Interviewer: The target is a contact-dependent growth inhibition system immunity protein from Actinomycetes: MTAAPDPRRSVEQLTRSHWPDPPPGATRLVTVAHALRRRPVGELTVEQLRLLIGQRIDLPHLLPLALRVLRADPLAEGDLYPGDLLAAVLRCTAEDWSGCPGAEAEVRELARTSGIRP

The starting binder is a nanobody, numbered sequentially along its chain: QVQLVESGGGLVQPGGSLRLSCAASGFTSSIQAMAWFRQAPGKEREGVSWLTGVFGIRTYVDSVKDRFTISRHNANNTVYLQMNMLKPEDTAIYYCAASRRLGGVKTEEDYDYWGQGTQVTVSS

Backbone model:
Amino acid sequence: MTAAPDPRRSVEQLTRSHWPDPPPGATRLVTVAHALRRRPVGELTVEQLRLLIGQRIDLPHLLPLALRVLRADPLAEGDLYPGDLLAAVLRCTAEDWSGCPGAEAEVRELARTSGIRP
Amino acid sequence: QVQLVESGGGLVQPGGSLRLSCAASGFTSSIQAMAWFRQAPGKEREGVSWLTGVFGIRTYVDSVKDRFTISRHNANNTVYLQMNMLKPEDTAIYYCAASRRLGGVKTEEDYDYWGQGTQVTVSS
Repeated sequence: MTAAPDPRRSVEQLTRSHWPDPPPGATRLVTVAHALRRRPVGELTVEQLRLLIGQRIDLPHLLPLALRVLRADPLAEGDLYPGDLLAAVLRCTAEDWSGCPGAEAEVRELARTSGIRP
Repeated sequence: QVQLVESGGGLVQPGGSLRLSCAASGFTSSIQAMAWFRQAPGKEREGVSWLTGVFGIRTYVDSVKDRFTISRHNANNTVYLQMNMLKPEDTAIYYCAASRRLGGVKTEEDYDYWGQGTQVTVSS
């Protein structure tokens, strides 16, 4: 199990990858994703974590964080339904898992025991 | 909805101990962090102790450090505050609070759900 990141740091800080500001007329999804990347990870909600993972943003940092949430409660709920975080994580592909060794097997075991599907 | 119910308050002499409990019920799968706040007479409500499950961090305001201990019982979604070496300045209404944020949040604005409070009085 990897050590938890400092909750006061944002994903932007953890990745050292700074996105330019969104262009004028950017969609709400784009605007929100940019803002969430700058928010300390401790301030994120499960829904915001689900959103970023669904957009395949910064997965090497966000998937381990999601796993910590899901180990405590596989039914952890954002805004949609119990287990919606796990469902979003299960939609990740082999490429998405390449930065997170062992995580795919663990997630699939959590899904099996909880009955959650993507 | 999430409901938080505090218990364990009361009257105690200086130097005594109390253990507060906060039981969470309802849609608890949205709760990621819990904390204790208190409000003394004539003062603003202040944070006392914070527990973030995801990050495994327990923190305390300086005035209670080494006297109070926050802990969680996984089986029943209950958070405790063990209060030792109580002083008259600890007299307050103690509130349990819970947040949908993952943790590391300390201000009242970061907490989504609140209990009704339990009175702790430290007096001769």

All structures and binding effects here are computed, and it would take experiments to confirm them.

What happens in the first trial, with R101Q in the binder's CDR3?

Designer: It is predicted to be very harmful. R101 lies against target E43 and hydrogen-bonds to its backbone, although it also sits near the like charge of target R39. With glutamine, the model finds no reliable binding arrangement. Removing the repulsion apparently cannot make up for losing what arginine's long side chain provides.

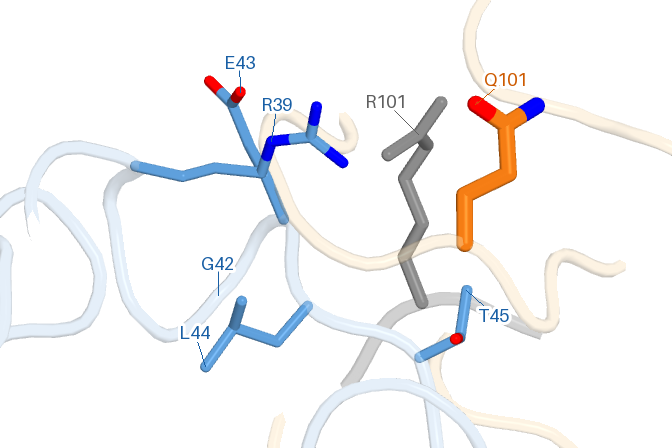
R101Q is overlaid on the earlier pose near target R39 and E43, with the old side chain gray, the new one orange and target residues blue. In every panel, a dashed line is a polar contact in that particular model; the discussion ignores those that don't recur across predictions.

Interviewer: What about G103L, in the same loop?

Designer: The calculation strongly disfavors it. Binder G103 makes a backbone-to-backbone hydrogen bond with target G42, and the variant has no dependable placement. Such a close approach may need glycine's small size or its freedom to bend.

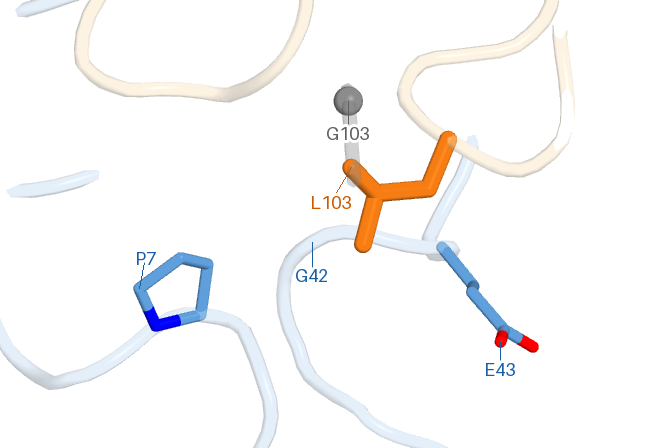
G103L is shown with target P7, G42 and E43.

Interviewer: How does G53E in CDR2 fare?

Designer: This replacement is predicted to be beneficial, and the variant becomes the incumbent. The glycine has no consistent contact with the target, while the glutamate just grazes target A72. So faint a contact does not explain the gain.

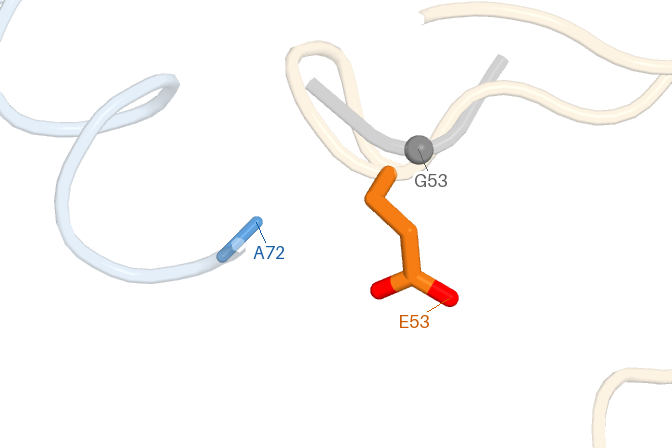
G53E is shown beside target A72.

Interviewer: With E53 carried forward, what does L102Y do in CDR3?

Designer: It is predicted to diminish binding sharply. Binder L102 forms backbone hydrogen bonds with target G42 and L44, and nestles against both and against target L65. With tyrosine, no convincing complex emerges. The larger, rigid ring may not fit while the backbones stay paired.

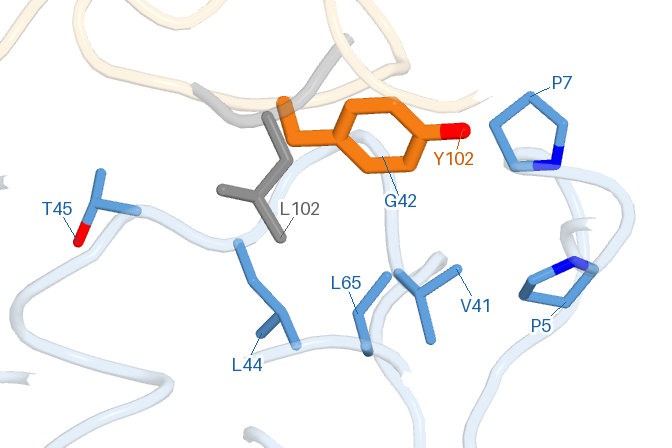
L102Y is overlaid on the earlier pose among target G42, L44 and L65.

Interviewer: And F55I in CDR2 together with L102I?

Designer: That variant is far less likely to bind, by the model. Binder F55 covers a largely nonpolar patch made of target P5, P7, V41, G42 and L65, adjoining the site of binder L102. Both replacements stay hydrophobic, yet the docking becomes uncertain. Shape probably matters too, though neither change can be blamed individually.

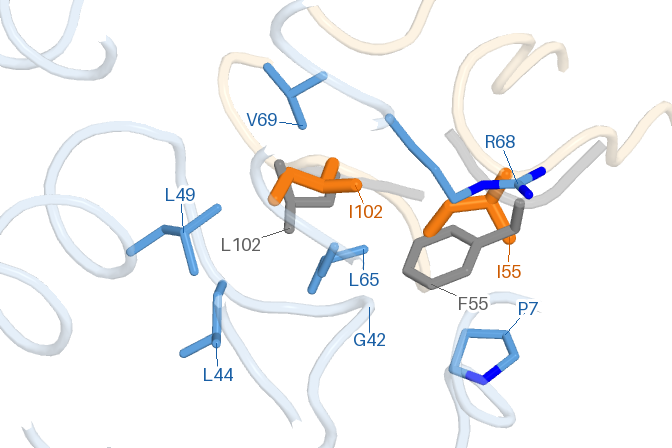
F55I and L102I are shown with target P7, G42, L44 and L65.

Interviewer: What comes of pairing R100L with L102Y in CDR3?

Designer: The pair is predicted to be highly deleterious. In the incumbent, R100 forms a salt bridge with target D79, which leucine cannot make, and the variant has no trustworthy pose. Since L102Y is already heavily disfavored alone, this trial says little about the value of that bridge.

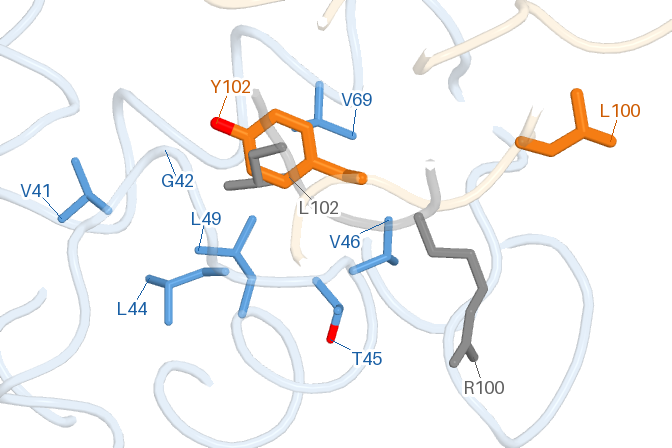
R100L and L102Y are shown near target G42, L44, T45 and V46.

Interviewer: Next is F55Y with L102G. What is the prediction?

Designer: Binding is predicted to diminish greatly, and the model cannot place the binder with confidence. Tyrosine brings a hydroxyl to the nonpolar patch around target P5 and V41, while glycine removes the side chain that meets target L44 and L65. Either could be responsible.

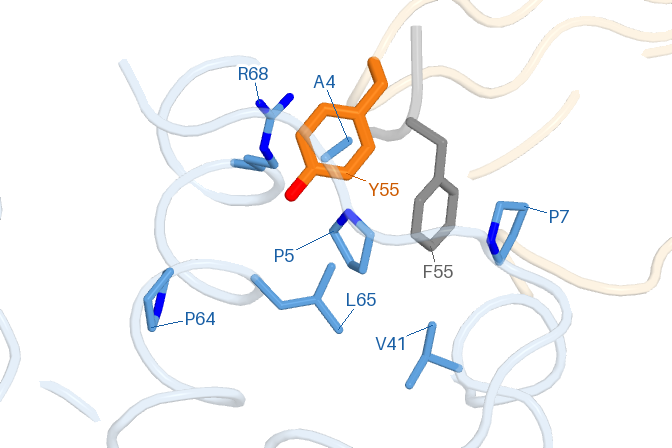
F55Y is overlaid on the earlier pose near target P5, P7, V41 and L65.

Interviewer: What does F55E do on its own?

Designer: It is strongly disfavored by the calculation. The ring that rests on the target's P5, P7, V41 and L65 gives way to a carboxylate, and no clear binding mode remains. Burying a charge against these side chains is probably costly, because they cannot replace the water it gives up.

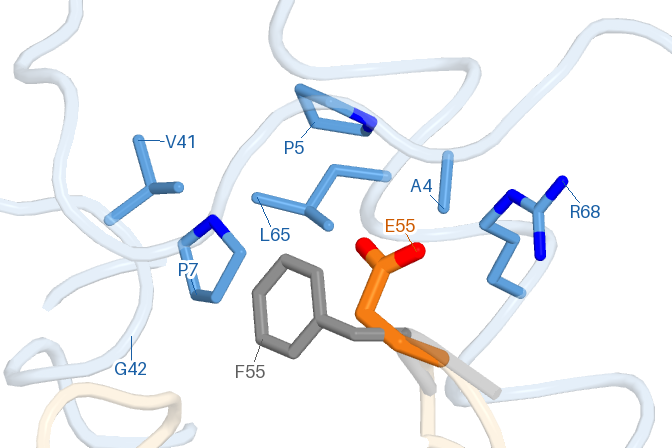
F55E is overlaid on the earlier pose beside target P5, P7, V41 and L65.

Interviewer: How about Q32H in CDR1 combined with R101L?

Designer: Together they are predicted to boost binding, and both join E53 in the incumbent. Binder H32 rests on target V46, as the glutamine does before it. Binder L101 still leans on target E43, giving up the hydrogen bond to its backbone but also the like charge near target R39. Leucine may preserve the nonpolar contact of arginine's stem better than glutamine can. However, neither replacement is tried alone, so the credit belongs to the pair.

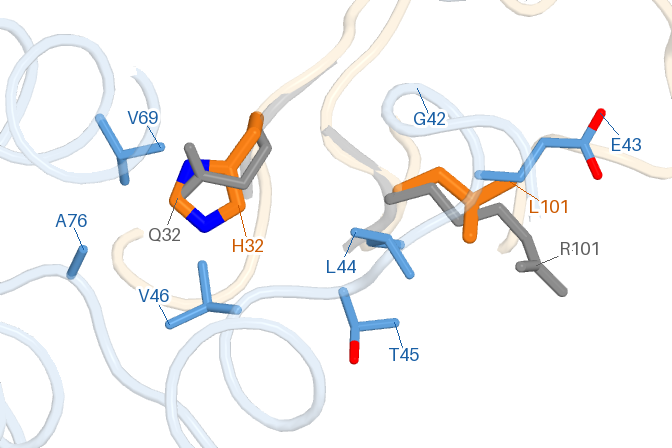
Q32H and R101L are shown with target E43, T45 and V46.

Interviewer: From that incumbent, what do L101E and V105I do in CDR3?

Designer: They are predicted to be very harmful. Binder E101 still contacts target E43, and binder I105 presses on target G42 and E43, which valine only brushes. Meanwhile, binder L102 loses its packing against target G42. Repulsion between the neighbouring glutamates is a plausible cause, but the bulkier isoleucine could also disturb the loop.

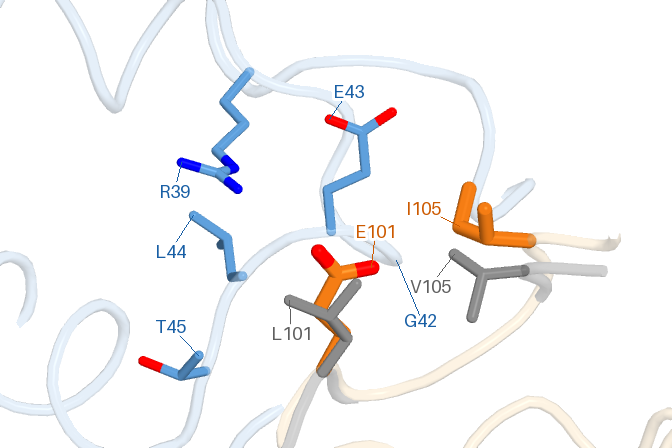
L101E and V105I are shown near target R39, G42 and E43.

Interviewer: What is the effect of R100M?

Designer: The calculation disfavors it, though less severely. In this incumbent, R100 only skims target L44, T45 and V46, and methionine does the same. Elsewhere, binder S30 gains a hydrogen bond to the backbone of target E77, and binder L102 trades packing on target G42 for T45. The cost may come from a shift in how the binder sits, since the local contacts do not account for it.

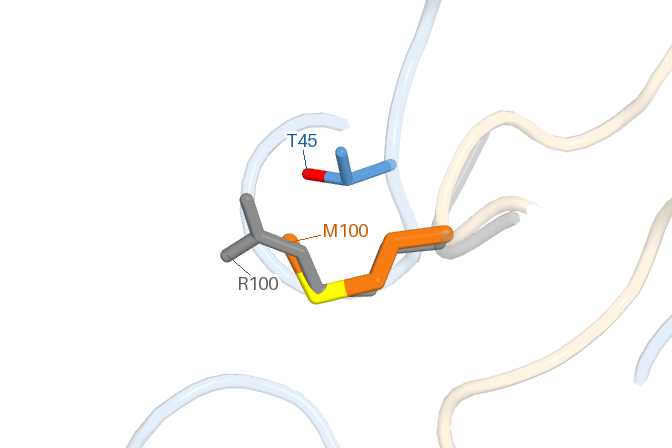
R100M is shown beside target T45.

Interviewer: And V54Q in CDR2 along with L102V?

Designer: By the model, that design is much less likely to bind. Binder V54 touches target V69 and makes a backbone hydrogen bond to target R68, and the incumbent's L102 reaches V69 as well. The variant finds no settled position. A more polar residue at 54 and a shorter one at 102 could each weaken this shared hydrophobic contact.

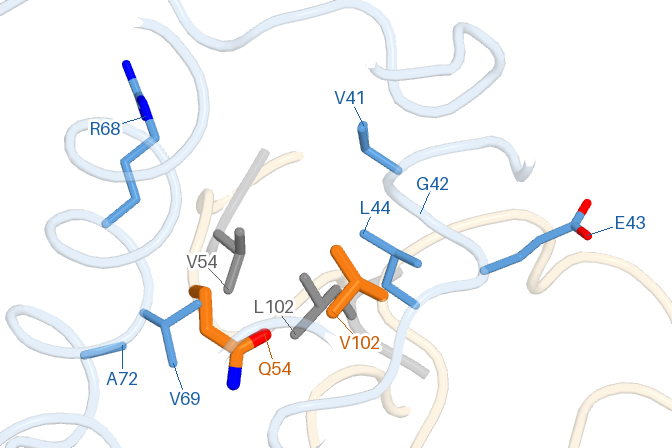
V54Q and L102V are overlaid on the earlier pose near target L44, R68 and V69.

Interviewer: What about L102E alone?

Designer: It is predicted to be severely deleterious, leaving no credible complex. Glutamate could in principle keep the backbone hydrogen bonds to target G42 and L44, but its charge would face target L44, L65 and V69. This suggests that leucine's nonpolar side chain matters in addition to its backbone.

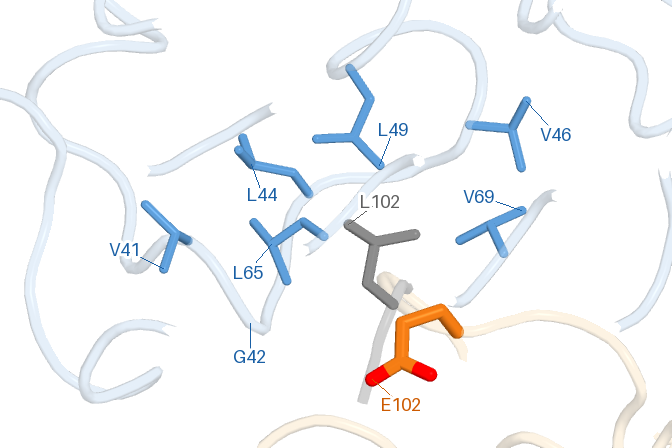
L102E is shown among target G42, L44, L65 and V69.

Interviewer: How do S30L in CDR1 and G104S in CDR3 turn out?

Designer: The combination is heavily disfavored by the calculation. Binder S30 barely reaches target E77, whereas L30 lies against target A72 and D73 and makes a backbone hydrogen bond to D73. Binder S104 loses glycine's light touch on target P7. Binder F55 and L102 gain contact with target A4 and T45, respectively. However, binder S29 loses its hydrogen bonds to target D73 and E77, and L102 loses its backbone bond to target G42. The added packing seems a poor exchange for those bonds, whichever replacement displaces them.

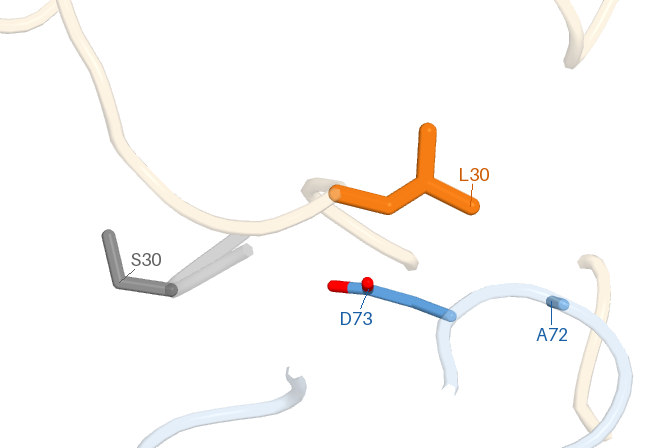
S30L is shown beside target A72 and D73, with the old binder overlaid on the new pose.

Interviewer: What happens with F55G?

Designer: It is predicted to diminish binding drastically. Glycine leaves no side chain to cover target P5, P7, V41, G42 and L65, and the binder's placement becomes unreliable. Since no charge is introduced, losing the ring appears to be enough, although a looser loop could contribute.

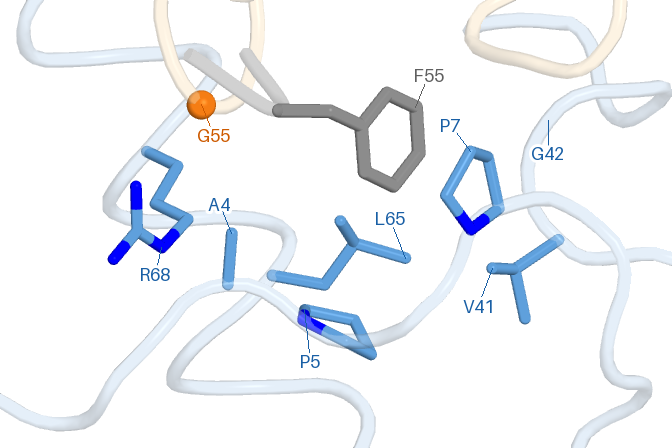
F55G is overlaid on the earlier pose with target P5, P7, V41 and L65.

Interviewer: And glycine in CDR3, as R100G?

Designer: That is predicted to be very harmful, with no well-defined complex. Arginine's slight contacts with target L44, T45 and V46 hardly explain so large an effect. Because methionine costs less, a long side chain here may help hold CDR3 in shape.

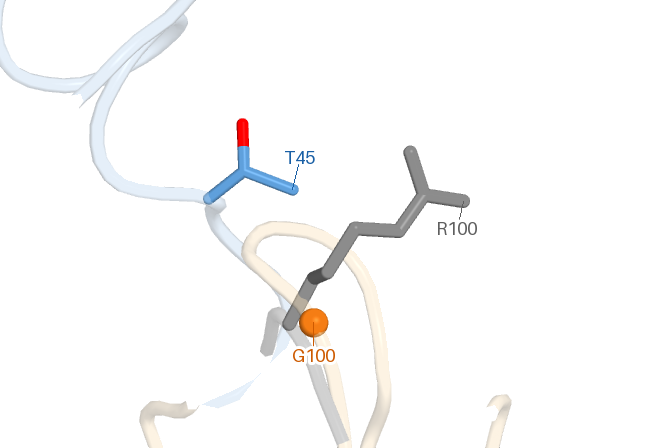
R100G is overlaid on the earlier pose beside target T45.

Interviewer: What does the model make of L101D?

Designer: It rates the variant far less likely to bind. Aspartate keeps leucine's contact with target E43, and binder K106 even gains a hydrogen bond to the backbone of target G42. As with E101, though, an acid now sits against an acid. This replacement comes alone, which strengthens the case for charge repulsion.

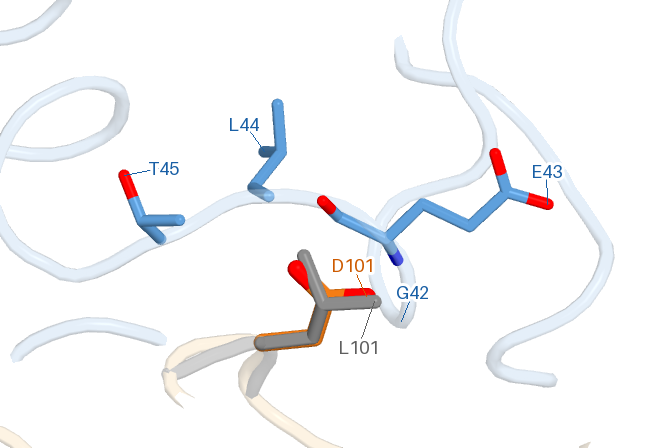
L101D is shown with target G42, E43, L44 and T45.

Interviewer: What about T52F in CDR2?

Designer: It is predicted to be helpful and is kept in the incumbent. Neither threonine nor phenylalanine makes lasting contact with the target, so the contacts offer no explanation. The ring might support the loop carrying binder V54 and F55, but that is conjecture.

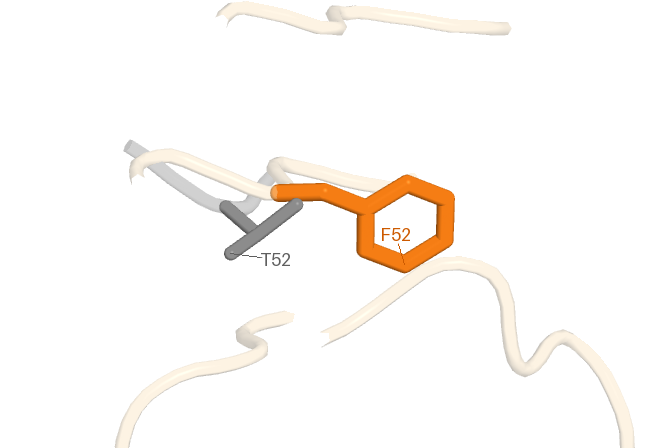
T52F is shown with no target residue close enough to be drawn.

Interviewer: Which design is best overall?

Designer: The one carrying Q32H, T52F, G53E and R101L, which the calculation strongly favors over the start and gives a confident interface: QVQLVESGGGLVQPGGSLRLSCAASGFTSSIHAMAWFRQAPGKEREGVSWLFEVFGIRTYVDSVKDRFTISRHNANNTVYLQMNMLKPEDTAIYYCAASRLLGGVKTEEDYDYWGQGTQVTVSS

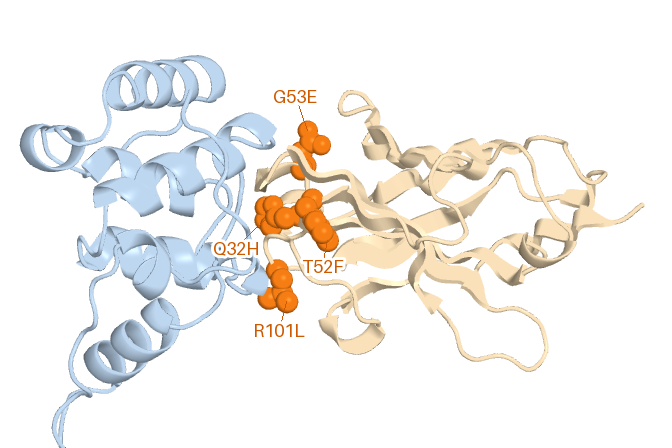
The whole final complex is shown with the target pale blue, the binder pale orange and the side chains that differ from the start as orange spheres.

Interviewer: So what does this target want from a binder?

Designer: The predictions favor a closely fitted hydrophobic centre. Binder F55 supplies an aromatic ring for target P5, P7, V41 and L65, and binder L102 supplies a branched aliphatic chain for target L44, L65 and V69. Around them, binder V54, I57 and H32 meet target V69, P7 and V46, respectively.

The favored designs also preserve the backbone hydrogen bonds from binder L102 to target G42 and L44, and from binder G103 to target G42, along with the bonds from binder S29 to target D73 and E77. In the binder, the model prefers glycine at 103, arginine at 100, and leucine at 101 when paired with H32.

It disfavors removing or charging the side chains at binder positions 55 and 102, adding bulk at 102 or 103, and putting glutamine or an acid at 101 beside target E43. The predicted gains all come from changes around the centre, including F52 and E53, that leave F55, L102 and G103 in place.